Scientist: The target is an FeS cluster biogenesis domain-containing protein from Marinilactibacillus.

Target sequence: MELGMTPRAQKRITNILENHSGKIELYYNENFQGSYACSIKGVFELRISNKISESLNALESPLGTVYIDPAKAEHLDDDPFIDYQEKMNTLQLKGRSGMMVDNLRVVNSLSKSL

Starting minibinder: NPEELEEERKRQVREMAKRMIEHLKEKAKKGKITKEEAEKKIGVNLFQGQSLSPEERKKYFKKIYNRVIEVYQ

All structures and binding outcomes here are computed predictions, not measurements.

Is the binder with glutamate in place of Lys40 and glutamine in place of Gly43, both in helix 2, favourable or unfavourable for binding?

Colleague: Favourable, as predicted, so it becomes the parent for the next step. Binder position 40 trades a salt bridge with target Glu74 for a faint touch on target His75, and Gln43 grazes target Lys41 where glycine had no lasting contact. Elsewhere, binder His23 gains a hydrogen bond to target Asp78. These contacts don't clearly explain the gain, and neither replacement can be credited alone.

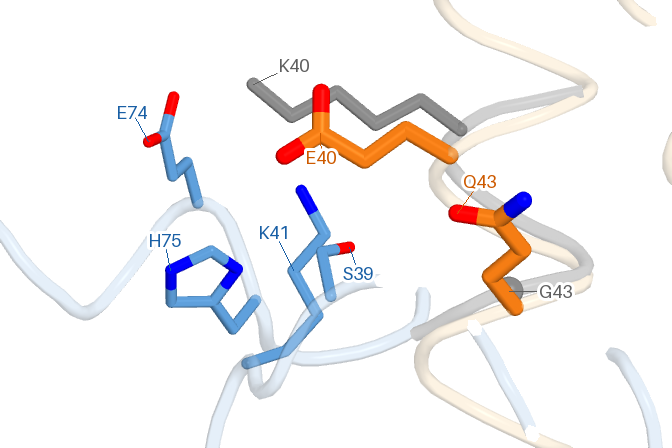
Glutamate in place of Lys40 and glutamine in place of Gly43, old side chains gray and new orange, with target Lys41, Glu74 and His75 in blue. These views use one predicted model apiece and draw its polar contacts as dashes; the text follows the consensus of the predictions, so the two can differ.

Scientist: Is phenylalanine in place of Met20, in helix 1, an upgrade or a downgrade?

Colleague: A large predicted downgrade. Met20 rests against target Ser97, whereas the variant cannot be placed reliably. A rigid ring may not fit where flexible methionine does.

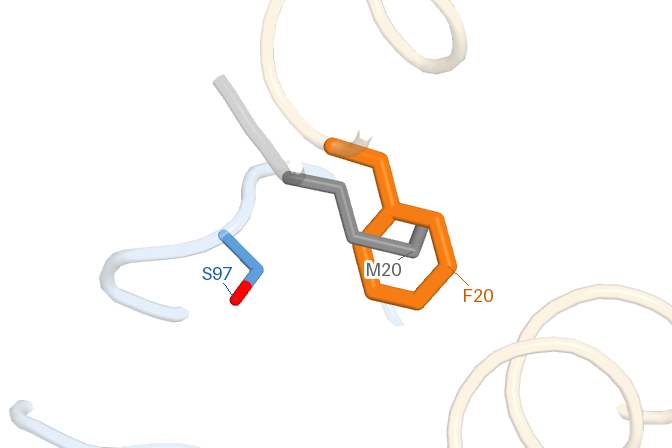
Phenylalanine in place of Met20, with target Ser97.

Scientist: What happens with methionine in place of both Asn45 in helix 2 and Arg57 in helix 3?

Colleague: Predicted binding gets much weaker. Asn45 brushes target Ser97 and Met100, and Arg57 lies against target Tyr36. The variant has no dependable bound structure, and either loss of a polar side chain could be responsible.

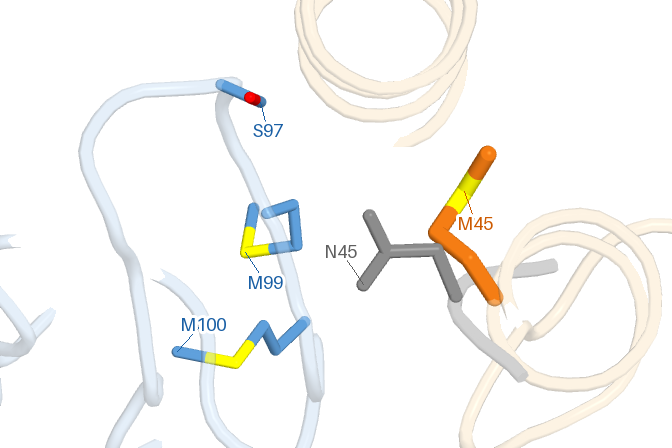
Methionine in place of Asn45, with target Ser97, Met99 and Met100.

Scientist: Does glutamate in place of Gly49, in the loop after helix 2, improve on the parent?

Colleague: No, it is a big predicted setback. Gly49 only skims target Met100 and Asp102, and where the glutamate would sit is uncertain. Repulsion from the negatively charged Asp102 is a plausible cause.

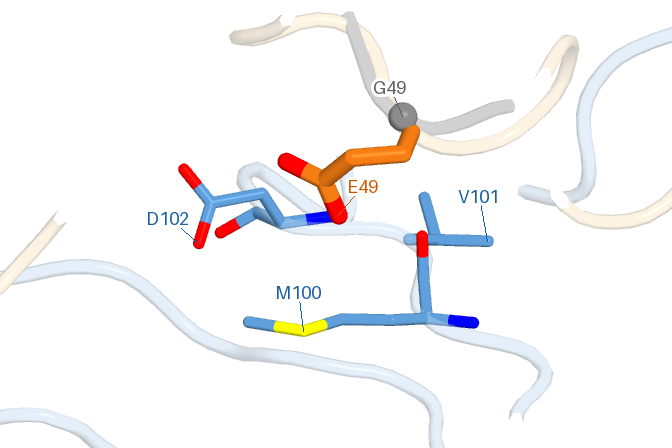
Glutamate in place of Gly49, with target Met100, Val101 and Asp102.

Scientist: Is arginine in place of His23, in helix 1, favourable or unfavourable?

Colleague: Strongly unfavourable in the prediction. His23 hydrogen-bonds to target Asp78 and nestles against target Arg96 and Ser97. No trustworthy arrangement emerges with arginine. Its positive charge might suit Asp78, but proximity to Arg96 may be more than this parent tolerates.

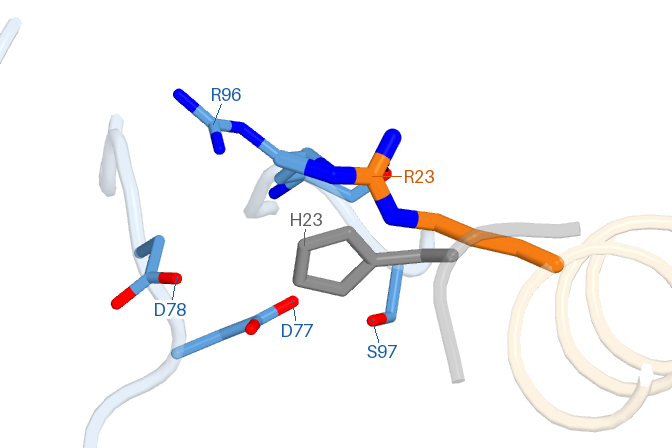
Arginine in place of His23, with target Asp78, Arg96 and Ser97.

Scientist: Take glutamine in place of Asn45, with lysine in place of the loop's Gln50. Upgrade or downgrade?

Colleague: A predicted downgrade, with the binder's placement unresolved. Asn45 has only light contacts, but Gln50 lies against target Phe32 and Val43 and hydrogen-bonds to target Asp102 and Asn103. Disturbing that network could be costly, though the two replacements aren't separated.

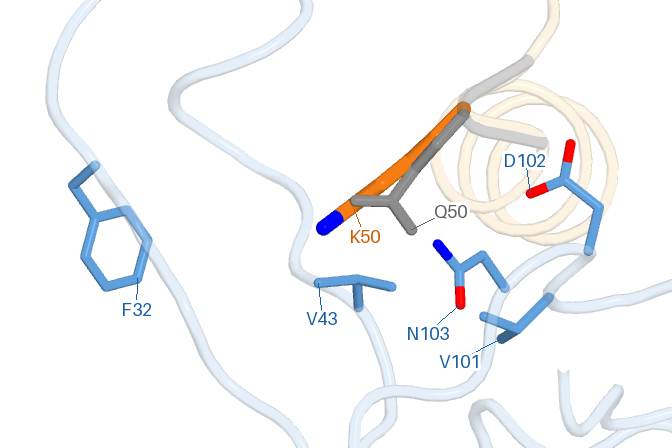
Lysine in place of Gln50, with target Phe32, Val43, Asp102 and Asn103.

Scientist: What happens if we go with isoleucine in place of the binder's Lys41, in helix 2?

Colleague: Modelled binding gets weaker. The lysine donates a hydrogen bond to the backbone of target Glu74, which isoleucine's hydrocarbon side chain cannot do. That may explain it, although the variant's contacts are uncertain.

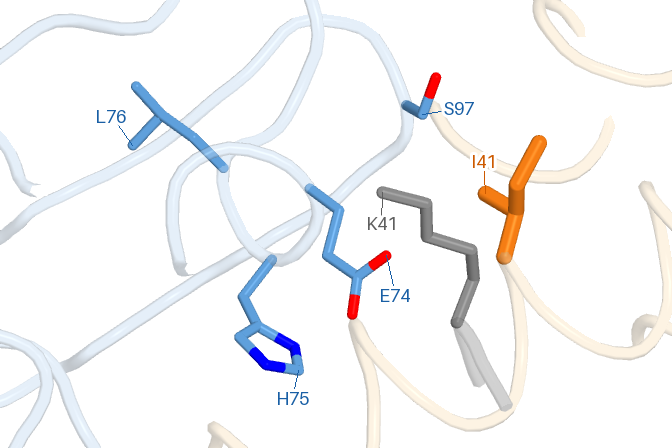
Isoleucine in place of binder Lys41, with target Glu74 and His75.

Scientist: Would tyrosine in place of Gln48 in helix 2, with glutamine in place of Ser51 in the loop, be an improvement?

Colleague: No, it is predicted to fall far behind. Gln48 fits against target Val43, Met100 and Val101 and hydrogen-bonds to the backbone of target Phe44, while Ser51 bonds to target Asp102. The variant finds no convincing fit, perhaps because one or both larger side chains crowd this patch.

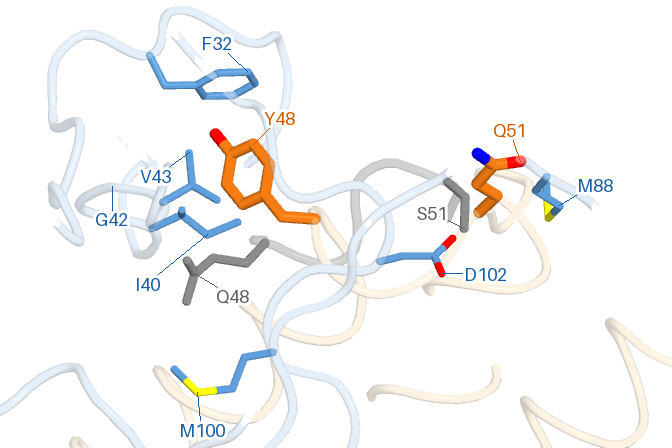
Tyrosine in place of Gln48 and glutamine in place of Ser51, with target Val43, Met100 and Asp102.

Scientist: Favourable or unfavourable: valine in place of Gln12, in helix 1?

Colleague: Very unfavourable, by the computation. Gln12 hydrogen-bonds to target Gln92 and touches target Met99. The new contacts can't be read reliably, but short, nonpolar valine could not supply that side-chain bond.

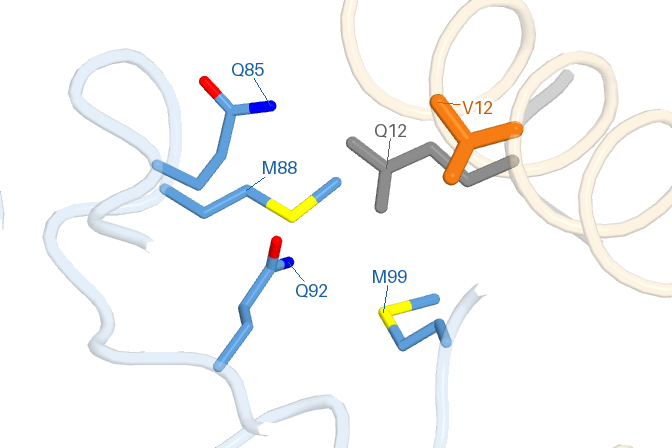
Valine in place of Gln12, overlaid on the parent's pose, with target Gln92 and Met99.

Scientist: Combine arginine in place of His23, leucine in place of Phe47 in helix 2, and lysine in place of Ser51. Upgrade or downgrade?

Colleague: A steep predicted downgrade, leaving no credible bound arrangement. In the parent, Phe47 covers target Phe32, Gly42 and Val43, while His23 and Ser51 bond to target aspartates. The arginine already does badly alone on this parent, so we learn little about the others.

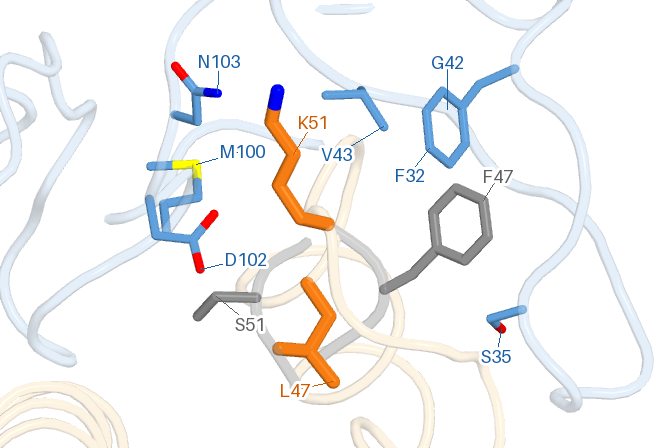
Leucine in place of Phe47 and lysine in place of Ser51, overlaid on the parent's pose, with target Phe32, Val43 and Asp102.

Scientist: What happens with glutamine in place of Gly49?

Colleague: Predicted binding improves, and this becomes the parent. Where glycine hardly reached the target, glutamine hydrogen-bonds to the backbone of target Met99 and Met100 and rests against target Asp102. Binder Asn45 also gains a bond to that backbone. Glutamate is similar in size, so the neutral amide, which can donate hydrogen bonds, probably makes the difference.

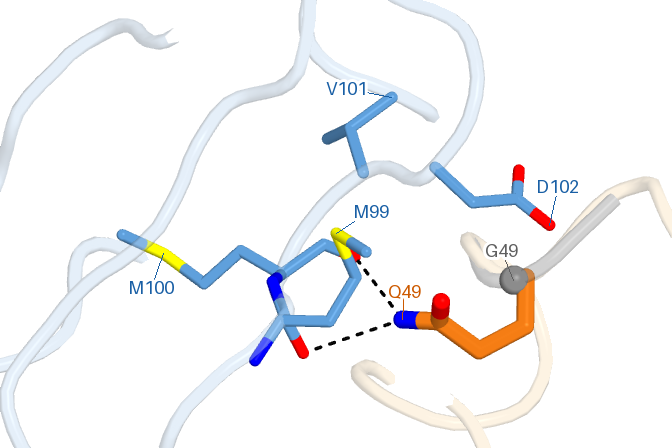
Glutamine in place of Gly49, with target Met99, Met100 and Asp102.

Scientist: Is isoleucine in place of Leu5, with arginine in place of His23, both in helix 1, an improvement?

Colleague: No, the prediction is roughly equal, so the parent stays. Leu5 leans on target Lys87, while isoleucine only grazes it and target Met88. Arg23 forms a salt bridge with target Asp78, but sits near positive target Arg96, and binder Lys27 loses its own bridge to Asp78. These effects may cancel. Arginine's earlier penalty apparently depends on the surrounding sequence.

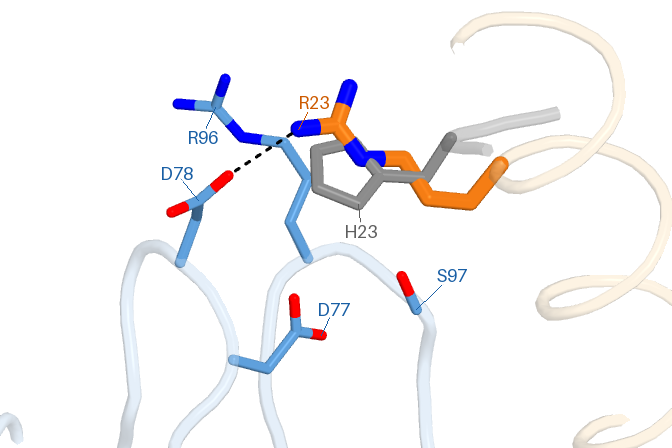
Arginine in place of His23, with target Asp77, Asp78 and Arg96.

Scientist: Is methionine in place of Leu5 favourable or unfavourable?

Colleague: Neither; it looks neutral in the model and isn't kept. Leucine's packing against target Lys87 gives way to glancing contact with target Lys87 and Met88, suggesting this position contributes little.

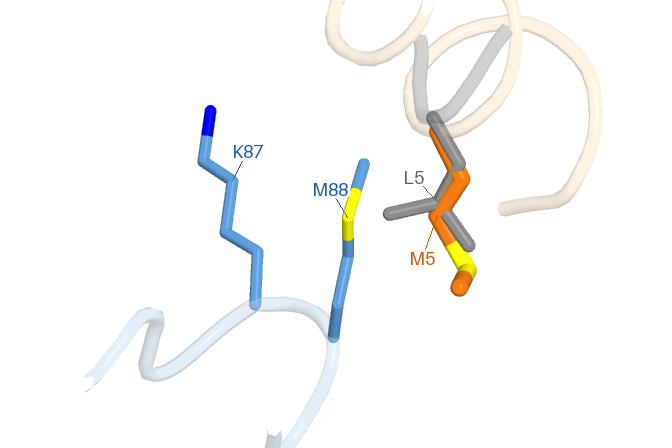
Methionine in place of Leu5, with target Lys87 and Met88.

Scientist: Is lysine in place of Glu37, in helix 2, an upgrade or a downgrade?

Colleague: A predicted upgrade, and it is carried forward. Glu37 had no stable partner on the target, whereas lysine makes a salt bridge with target Glu74. Matching that negative charge likely helps. Binder Arg19 also regains a hydrogen bond, lost in the first step, to the backbone of target Gly95.

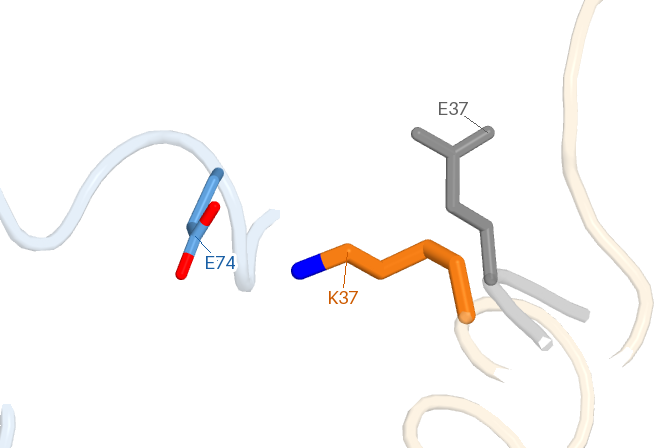
Lysine in place of Glu37, with target Glu74.

Scientist: What happens with glutamate in place of Lys18, in helix 1?

Colleague: Nothing really; predicted binding is roughly unchanged, and the parent stands. Binder Arg19 loses its bond to target Gly95, but neither residue at position 18 engages the target steadily, which may be why this charge reversal matters little.

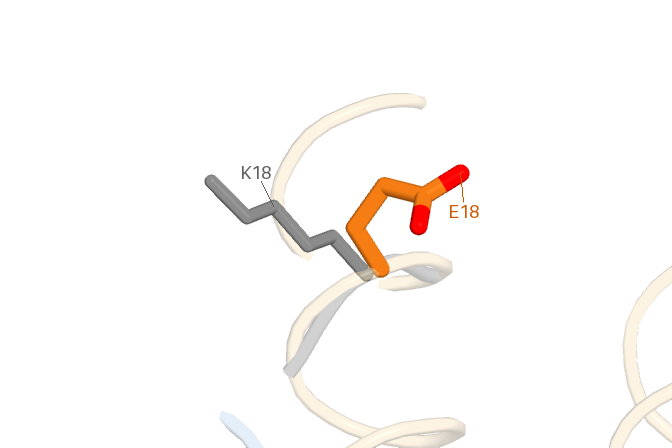
Glutamate in place of Lys18, with no target residue near enough to show.

Scientist: Does arginine in place of Asn45 improve on the parent?

Colleague: No, predicted binding declines. Arginine keeps asparagine's bond to the backbone of target Met99, adds one to target Ser97 and touches target Met100. However, binder Gln48 and Arg19 lose their bonds to target Phe44 and Gly95, respectively. Accommodating the longer side chain may unsettle other parts of the interface.

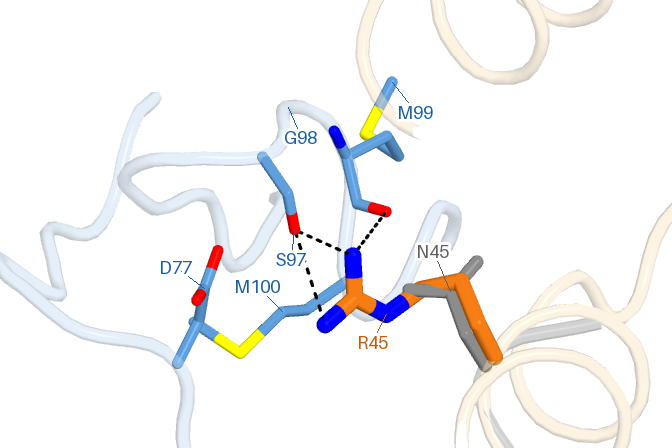
Arginine in place of Asn45, with target Ser97, Met99 and Met100.

Scientist: Is tyrosine in place of Phe47 favourable or unfavourable?

Colleague: It is predicted to be strongly unfavourable. The ring still meets target Lys41, Gly42 and Val43 but loses target Phe32. Binder Met16 and Arg19 also lose packing against target Met99 and Ser97. The added hydroxyl may shift how this parent sits.

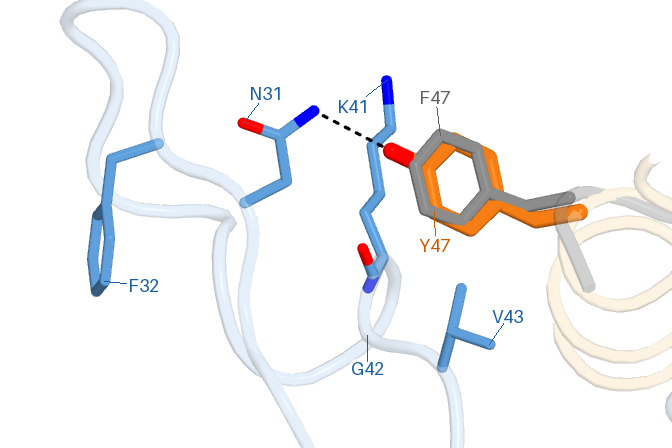
Tyrosine in place of Phe47, with target Phe32, Lys41 and Val43.

Scientist: Consider tyrosine in place of both His23 and Phe47, with asparagine in place of Gln49. Upgrade or downgrade?

Colleague: A predicted upgrade, giving a new parent. Tyr23 keeps histidine's contacts and adds a hydrogen bond to the backbone of target Asp78. Tyr47 now bonds to the backbone of target Phe32, where phenylalanine simply packed against that residue. Asn49 retains the bond to target Met99 but not target Met100. Elsewhere, binder Lys41 gains a salt bridge with target Asp77. Since Tyr47 alone does badly, its companions may allow a fit that satisfies its hydroxyl, but the credit belongs to the combination.

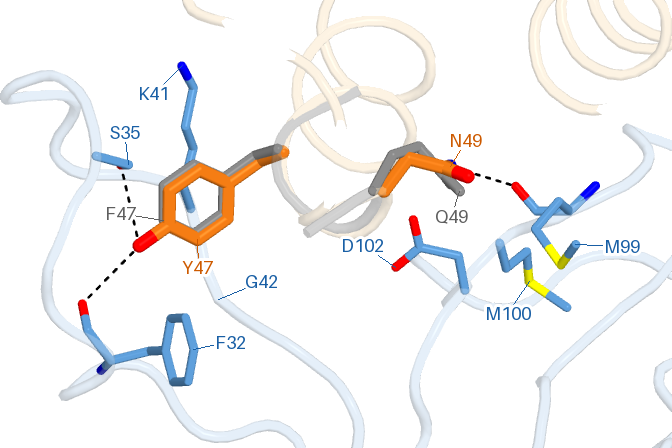
Tyrosine in place of Phe47 and asparagine in place of Gln49, with target Phe32, Met99 and Asp102.

Scientist: What happens on this parent with arginine in place of Asn45?

Colleague: Predicted binding gets much weaker. Asparagine already bonds to target Ser97 and touches target Met100, and arginine adds bonds to the backbone of target Ser97 and Met99. Yet binder Met20 loses its packing against Ser97, and binder Lys41 switches its hydrogen bond from target His75 to Glu74. Again, local gains may come at the expense of the wider fit.

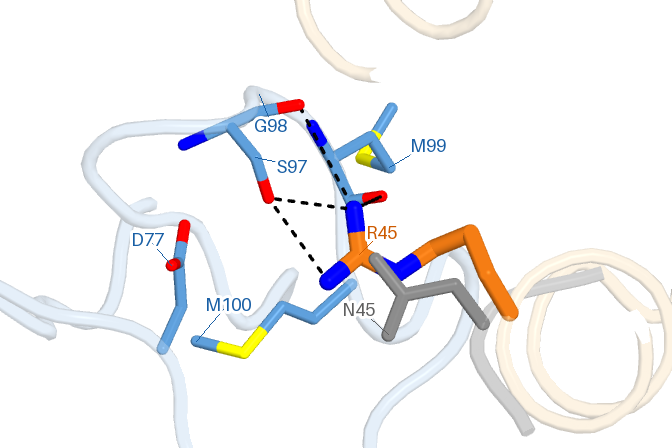
Arginine in place of Asn45, with target Asp77, Ser97 and Met99.

Scientist: Which design comes out best overall?

Colleague: The parent of that step, predicted to bind far better than the start, with a confidently modelled interface. It carries Tyr23, Lys37, Glu40, Gln43, Tyr47 and Asn49.

Final sequence: NPEELEEERKRQVREMAKRMIEYLKEKAKKGKITKEKAEEKIQVNLYQNQSLSPEERKKYFKKIYNRVIEVYQ

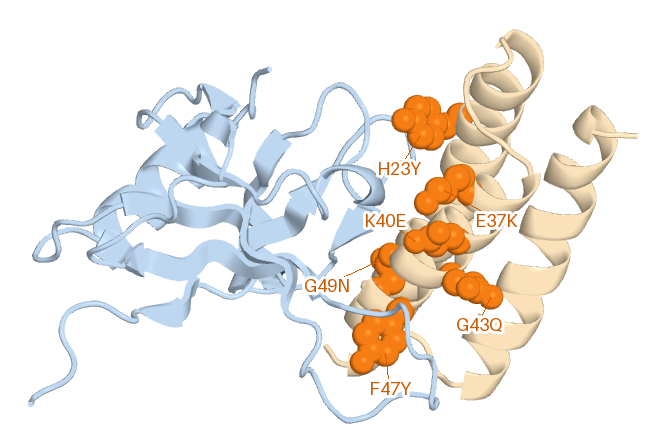
The whole final complex, target pale blue and binder pale orange, with side chains that differ from the start as orange spheres.

Scientist: What does this target want from a binder?

Colleague: The predictions favour neutral hydrogen-bonding groups along the target's stretch from Ser97 to Asn103. On the binder, that means Asn45, an amide at 49, and probably Gln50 and Ser51. Next to them, an aromatic ring at 47 and Gln48 cover target Val43. Positions 48, 50 and 51 change only alongside other replacements, so their individual needs are less certain.

The target's acidic Glu74 and Asp77 are matched by binder lysines at 37 and 41, and target Asp78 by a hydrogen-bonding ring at 23. In helix 1, the predictions also favour keeping polar Gln12 and flexible Met20, while positions 5 and 18 tolerate the replacements tried.

They disfavour glutamate at 49, phenylalanine at 20, branched nonpolar residues at 12 or 41, and arginine at 45 despite its extra contacts. Arginine at 23 brings no predicted gain, and tyrosine at 47 is favoured only in company with Tyr23 and Asn49.